# Notebook: VH/VL substitutions against a Pam3 plug gp18 domain-containing protein

The target is the cyanophage baseplate Pam3 plug gp18 domain-containing protein from Secundilactobacillus.

Target: MAQYDTIPCDPNQLPYEYTIIFDGKAYTLGFQYNEFSDQITVSISDDDGLIAREPLVLKQPIFQAVHYKDRLPLIELMPIDESGNEIEVNIDNLNLTVEIADTSTDLTDVGDDDG

Starting design, VH and VL, each numbered sequentially along its own chain: VH: EVQLQESGPSLVKPSQTLSLTCSVTGDSISRGRQSWIRKFPGNKLEYMGYISYSGATIYHPSLKSRISITRDTSKNQHYLQLSSVTTEDTATYYCANKDLYYWGEGTLVTVSA VL: DIVLTQSPATLSVTPGDSVSLSCRASQSVRNRLHWYQQKSHESPRLLIKYTSESVSGIPSRFSGSGSGTDFTLSINSVETEDFGMYFCQQSIGPIYTFGGGTKLEIK

Modelled complex:
Amino acid sequence: MAQYDTIPCDPNQLPYEYTIIFDGKAYTLGFQYNEFSDQITVSISDDDGLIAREPLVLKQPIFQAVHYKDRLPLIELMPIDESGNEIEVNIDNLNLTVEIADTSTDLTDVGDDDG
Amino acid sequence: EVQLQESGPSLVKPSQTLSLTCSVTGDSISRGRQSWIRKFPGNKLEYMGYISYSGATIYHPSLKSRISITRDTSKNQHYLQLSSVTTEDTATYYCANKDLYYWGEGTLVTVSA
Amino acid sequence: DIVLTQSPATLSVTPGDSVSLSCRASQSVRNRLHWYQQKSHESPRLLIKYTSESVSGIPSRFSGSGSGTDFTLSINSVETEDFGMYFCQQSIGPIYTFGGGTKLEIK
Repeated sequence: MAQYDTIPCDPNQLPYEYTIIFDGKAYTLGFQYNEFSDQITVSISDDDGLIAREPLVLKQPIFQAVHYKDRLPLIELMPIDESGNEIEVNIDNLNLTVEIADTSTDLTDVGDDDG
Repeated sequence: EVQLQESGPSLVKPSQTLSLTCSVTGDSISRGRQSWIRKFPGNKLEYMGYISYSGATIYHPSLKSRISITRDTSKNQHYLQLSSVTTEDTATYYCANKDLYYWGEGTLVTVSA
Repeated sequence: DIVLTQSPATLSVTPGDSVSLSCRASQSVRNRLHWYQQKSHESPRLLIKYTSESVSGIPSRFSGSGSGTDFTLSINSVETEDFGMYFCQQSIGPIYTFGGGTKLEIK
């Protein structure tokens, strides 16, 4: 199993946002709950404003839209449940059994190498 | 055995940049988060931010215009820079690894004219 | 910001007493609450992680309990080596915060 770095999301504080720096550039990640779709959504913004907003879906990479490629960071973020038992991302499992993984991190650091 | 050691100046003048180094032995810094924490007079601890093993950084909002956390994995070191310091930045500075599991010994930095 | 409030600020006890230290969070931190000890001239040491999980090398007289917003560190039969500062810390948010600490001192 692979072991990735993760991006924090506190489901108890929705909606909220924080600044994160990828590759030397600052972005704002925002998280909110959409009651109509029953989904948690994540947005990414730079100094020029909102770039994208997408739902958190298990094993679905976010912020990969081609038409925003020049503004988006060169990373791959994806909600992952390594237990294999979860069927969705929701308020109860996010930041517990489901985490937002940075799958662009070093793949040589597989999960059986926990030091 | 994992060991962390902070190094840098103990006295810094106001408006200068505080620069600290954390030297790590016994584990690779590329395998976890590297954090900086400071303890103010009066025993108040403040988490300043981290650099992840992917190189992403998160900083305390009150510090984000003045702080830089970087690393050099070939030297197994990570670094704190805090610009435009004032006397309110006088504190003991700690580095920490593996999500605050391992702590350095701490270094007192005094900001005084 | 998630504020962690520790009480009491100072606790004076005799070795052999059993004590409880309180940490309250301004909003739920689920089980992402950790306890640290800092003795004079030492760096912080992790005592209890995730509310109640033991840490290797920490004496069994230290235990943690609670959930959500209300947390307790218990020390059963305080020893002379236990005097010092105790801090709680939350890891639920993107920026960790610490409580103001409880000083455990000899009566």

Every structure and binding effect below was computed, not measured; the effects are plausible, but they remain predictions.

## CDR-L3 and CDR-H1

Mutant 1 carried VL P94→E, in CDR-L3. Its predicted binding was weaker than the starting design's, so the start stayed the running best. P94 had packed against target P8, Y16 and Y18, whereas the model could not place E94 with confidence. A likely reason is that a charged side chain suits this largely nonpolar, aromatic patch poorly.

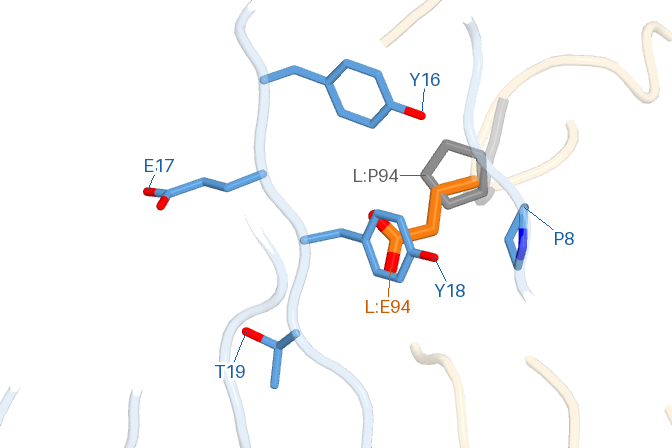
Close-up of VL P94→E laid onto the earlier design's pose, with the old side chain gray, the new one orange and target residues P8, Y16, E17, Y18 and T19 blue. These views use one predicted model apiece and draw its polar contacts as dashes; some don't hold up in repeat predictions, and the text doesn't count them.

Mutant 2 carried VH I29→N, in CDR-H1. It was favored by the calculation and became the running best. Neither I29 nor N29 had a steady contact with the target. Elsewhere, the new model lost the S52 hydrogen bond to target D5, the packing of Y53 on D5 and that of I58 on P8. The contacts therefore do not explain the gain.

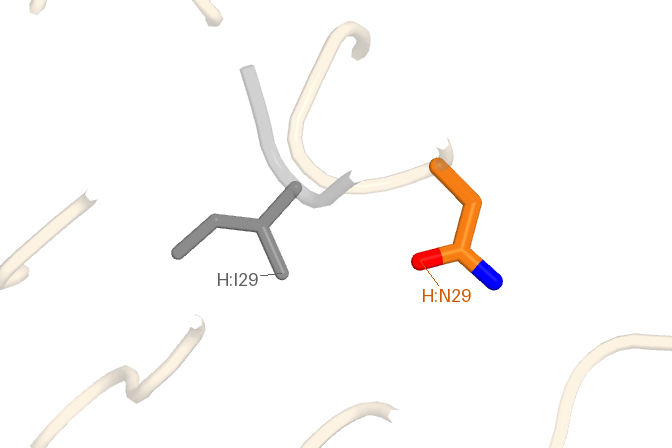
Close-up of VH I29→N, with the old binder laid onto the new pose and no target residue close enough to be drawn.

## CDR-H2, CDR-L1 and CDR-L3

Mutant 3 combined VH I58→D + Y59→W, both in CDR-H2. Predicted binding was far weaker, and the running best was kept. Before the change, I58 packed on target Y18 and I20, and Y59 on I21; neither replacement was placed reliably. Putting a charge at position 58, against nonpolar surface, may have contributed, but the pair does not show how much each substitution cost.

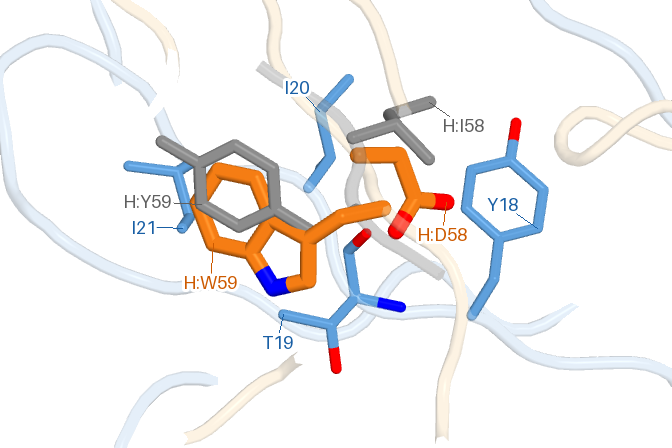
Close-up of VH I58→D + Y59→W laid onto the earlier design's pose, with target residues Y18, T19, I20 and I21.

Mutant 4 combined VH S52→R, in CDR-H2, with VL R30→M, in CDR-L1. The calculation strongly disfavored it, leaving the running best unchanged. S52 had made only slight contact with target D5. R30 had done more: its side chain hydrogen-bonded to the backbone of D92 and L94 and packed on L96. Neither new side chain had a trustworthy placement. Methionine cannot replace arginine's polar bonds, a possible part of the loss, though the two effects cannot be separated here.

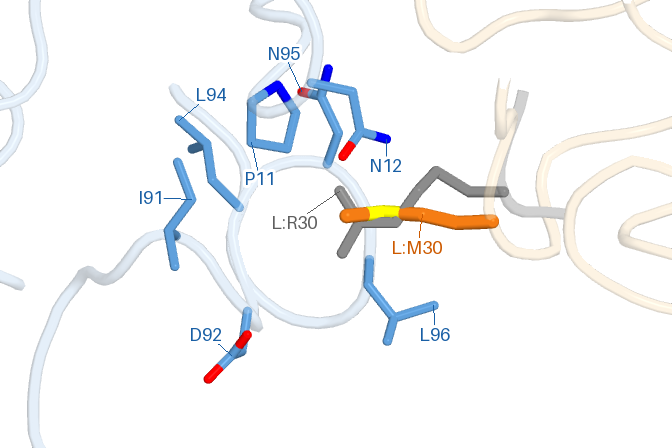
Close-up of VL R30→M, with target residues P11, N12, I91, D92, L94, N95 and L96.

Mutant 5 carried VH S54→M, in CDR-H2. Predicted binding fell sharply, and the substitution was not carried forward. S54 had hydrogen-bonded to target D102; M54 had no dependable position in the model. The probable cause is the exchange of a small polar side chain for a longer, nonpolar one that cannot make that bond.

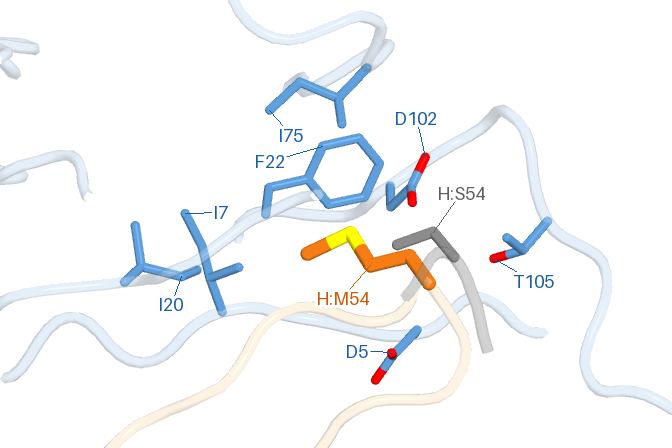
Close-up of VH S54→M, with target residues D5, I7, I20, F22, I75, D102 and T105.

Mutant 6 carried VL P94→A, in CDR-L3. Predicted binding was about level with the running best, which stayed in place. P94 had packed on target Y18; A94 packed on P8 and Y18, and its backbone hydrogen-bonded to Y16. In VH, S28 gained a hydrogen bond to the backbone of V110, while Y53 packed on V110 and I58 on P8. These extra contacts brought no clear predicted gain. Alanine is also nonpolar, which may be why it was tolerated.

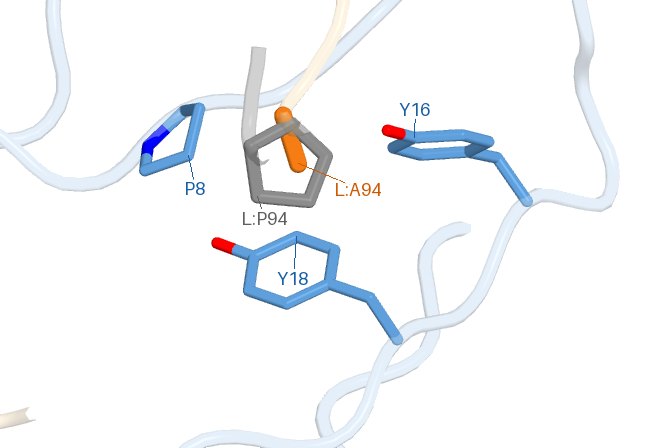
Close-up of VL P94→A, with target residues P8, Y16 and Y18.

Mutant 7 carried VH I58→Y, in CDR-H2. It was far weaker by prediction, so the running best still had I58. The isoleucine packed on target Y18 and I20, but Y58 could not be placed with confidence. Tyrosine is aromatic yet much bulkier and more polar than isoleucine, and this site probably has little tolerance for that change.

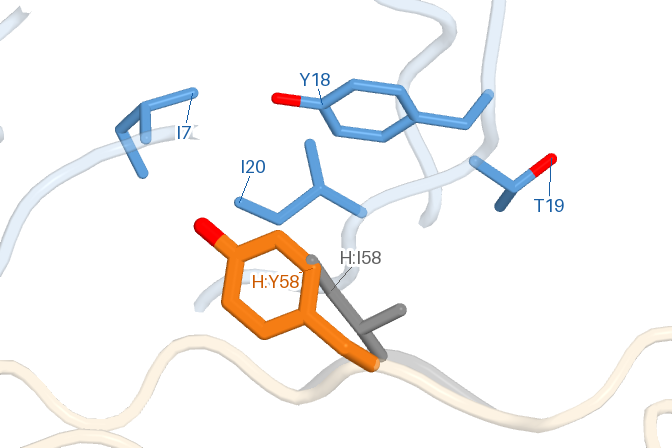
Close-up of VH I58→Y laid onto the earlier design's pose, with target residues I7, Y18, T19 and I20.

## CDR-L1

Mutant 8 combined VL Q27→N + S28→Y. The calculation favored the pair by a large margin, and it became the running best. Q27 had packed on target Q13, while N27 only grazed N12 and Q13. At position 28, a faint serine contact with D10 and N12 gave way to tyrosine packing on N12. The R30 side chain also gained a hydrogen bond to the backbone of I91. Tyrosine's larger surface plausibly explains the new packing, but this mutant alone cannot assign the predicted gain to either substitution.

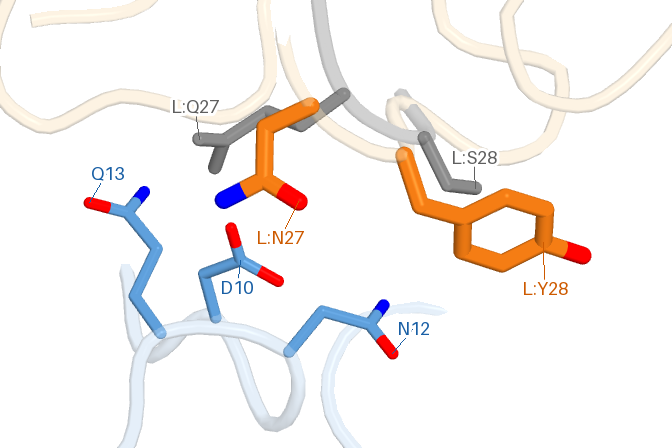
Close-up of VL Q27→N + S28→Y, with target residues D10, N12 and Q13.

Mutant 9 carried VL Y28→S, returning that position to serine while keeping N27. Predicted binding was practically unchanged, and the running best retained Y28. The packing on target N12 shrank to a light touch on D10 and N12. Y28 therefore seems to add little, and most of the preceding gain appears to go with Q27→N. The sparse contacts of N27 do not explain why.

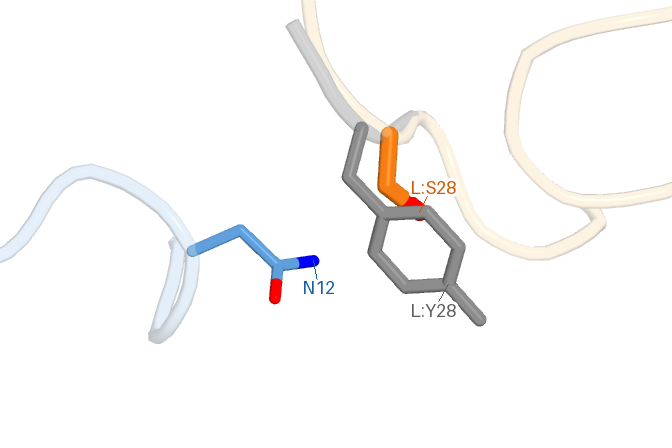
Close-up of VL Y28→S, with target residue N12.

Mutant 10 carried VL R32→H. It was disfavored by the calculation, and R32 stayed in the running best. The arginine side chain had hydrogen-bonded to the backbone of target N95 and packed on that residue. Histidine kept the bond but lost the packing, perhaps because its side chain is shorter.

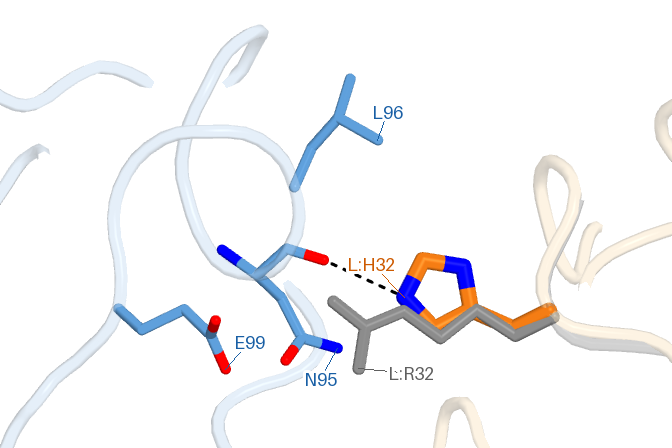
Close-up of VL R32→H, with target residues N95, L96 and E99.

## CDR-H2 and the light-chain loops

Mutant 11 carried VH S52→M, in CDR-H2. Predicted binding was stronger, making this the running best. S52 had barely met target D5, whereas M52 packed on D5, I7 and D102. Its longer, nonpolar side chain offers more surface for packing, a likely source of the gain. VL R32 also gained a hydrogen bond to N95.

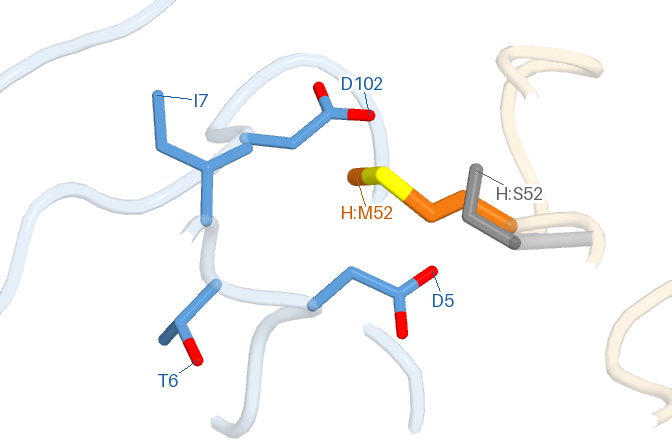
Close-up of VH S52→M, with target residues D5, T6, I7 and D102.

Mutant 12 combined VL Y28→L, in CDR-L1, with I92→P, in CDR-L3. The calculation showed no clear change, and the running best was retained. L28 still packed on target N12, and P92 still packed on D10 while its backbone hydrogen-bonded to N95. Against that, R32 lost its hydrogen bond to N95. Both replacements are nonpolar and kept the packing, which may account for the level result, though offsetting effects cannot be excluded.

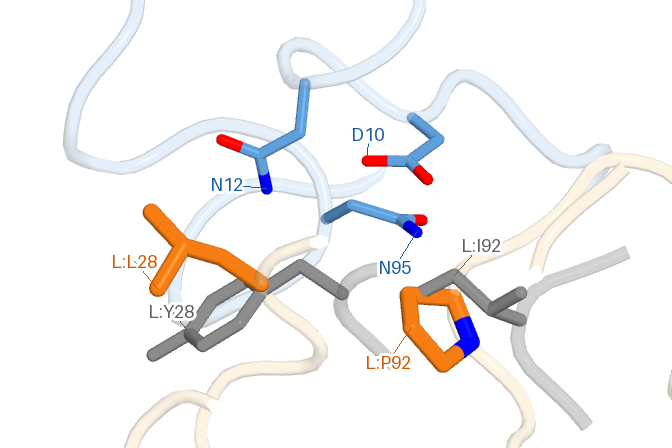
Close-up of VL Y28→L + I92→P, with target residues D10, N12 and N95.

Mutant 13 carried VL P94→A again, now on the newer background. Predicted binding was again about the same, and P94 remained in the running best. Proline had packed on target Y18; alanine packed on P8 and Y18. A small nonpolar side chain still appeared sufficient here.

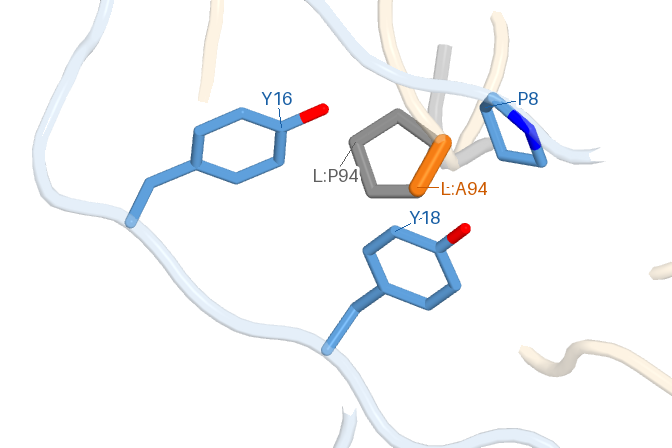
Close-up of VL P94→A, with target residues P8, Y16 and Y18.

Mutant 14 carried VL R30→S, in CDR-L1. It was predicted to bind about as well as the running best, which kept R30. The arginine side chain's hydrogen bond to the backbone of target L94 disappeared, leaving S30 with a marginal contact to L96. That bond therefore seems to contribute little to the prediction.

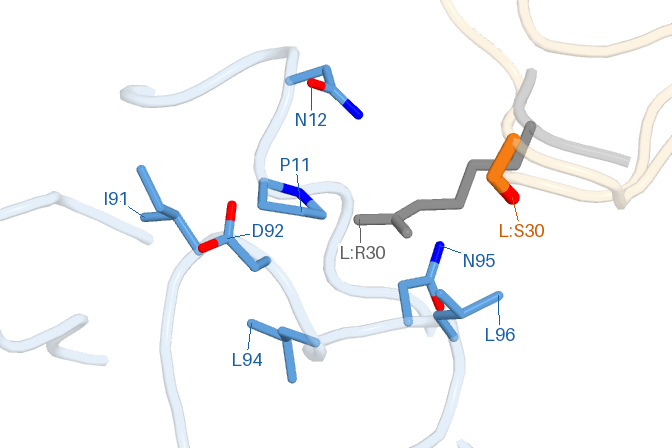
Close-up of VL R30→S, with target residues P11, N12, I91, D92, L94, N95 and L96.

## CDR-H1, CDR-H3 and CDR-H2

Mutant 15 carried VH Q34→T, in CDR-H1. Predicted binding was weaker, and the running best stood. Neither side chain had a steady target contact, but the pose shifted. R33 lost its packing on target L107, and Y53 lost both its backbone hydrogen bond to D5 and its packing on T105. In return, R31 packed on Y4, and R33 formed a backbone hydrogen bond to D5 and a side-chain bond to the backbone of T6. The effect was probably indirect, through the shifted pose.

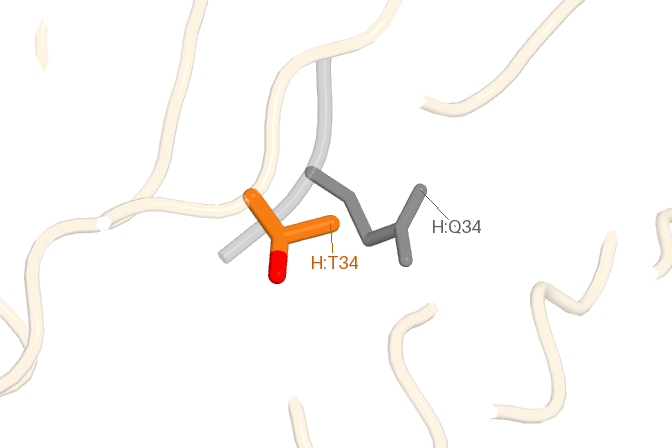
Close-up of VH Q34→T, with no target residue close enough to be drawn.

Mutant 16 carried VH Y102→F, in CDR-H3. The calculation rated it about equal to the running best, which was left unchanged. Y102 had no steady target contact, and F102 only brushed D113. The tyrosine hydroxyl, the one group removed, seems dispensable.

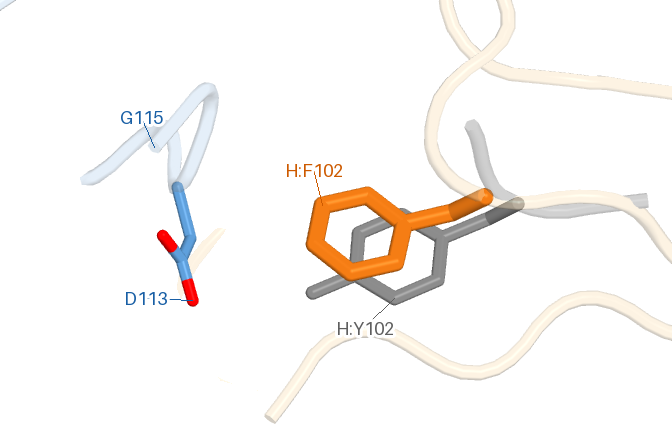
Close-up of VH Y102→F, with target residues D113 and G115.

Mutant 17 combined VH I58→L, in CDR-H2, with N97→M, in CDR-H3. It was disfavored by the calculation, and neither substitution was kept. L58 preserved the packing on target P8, Y18 and I20; M97 lost a faint contact with D114. Elsewhere, R33 lost its salt bridge to D5 and its packing on D5 and L107, gaining a backbone hydrogen bond to D5, while VL R30 packed on P11. The lost salt bridge may have contributed, but the pair leaves the responsible substitution unresolved.

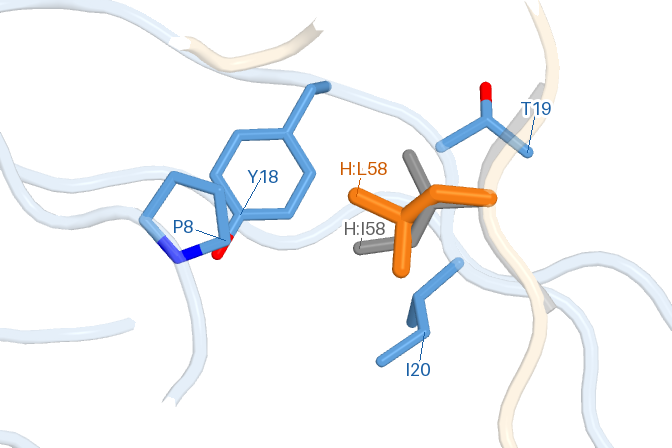
Close-up of VH I58→L, with target residues P8, Y18, T19 and I20.

## What this target wants from a binder

The overall best was mutant 11, carrying VH I29→N + S52→M and VL Q27→N + S28→Y; its predicted binding was far stronger than the start's.

Final design, VH and VL: VH: EVQLQESGPSLVKPSQTLSLTCSVTGDSNSRGRQSWIRKFPGNKLEYMGYIMYSGATIYHPSLKSRISITRDTSKNQHYLQLSSVTTEDTATYYCANKDLYYWGEGTLVTVSA VL: DIVLTQSPATLSVTPGDSVSLSCRASNYVRNRLHWYQQKSHESPRLLIKYTSESVSGIPSRFSGSGSGTDFTLSINSVETEDFGMYFCQQSIGPIYTFGGGTKLEIK

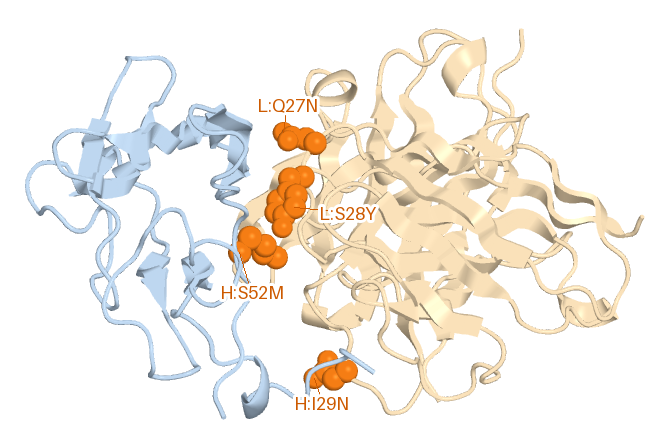
The whole final complex, with the target pale blue, the binder pale orange and the side chains that differ from the start shown as orange spheres.

The predictions favor a CDR-H2 that keeps I58 against target P8, Y18 and I20. Aspartate, tyrosine and leucine all accompanied losses there, although aspartate and leucine were tested in pairs. Position 54 favors a small polar side chain that can bond to D102; methionine did badly. At position 52, methionine was favored for its packing on D5, I7 and D102. Arginine there failed only alongside VL R30→M, so its own effect is unknown.

VH R33, never substituted, forms modelled salt bridges with D5, D113 and D114, making a positive charge worth preserving. Q34 is better kept than changed to threonine, even without direct contact. N29 was favored for reasons the contacts do not reveal.

In VL, R32 is worth keeping: it bonds to N95 and, in the final model, forms a salt bridge with E99. N27 appears beneficial, while position 28 accepts tyrosine or serine, and probably leucine. R30 can become serine with little predicted change. Position 94 wants a small nonpolar side chain, proline or alanine, and glutamate should be avoided.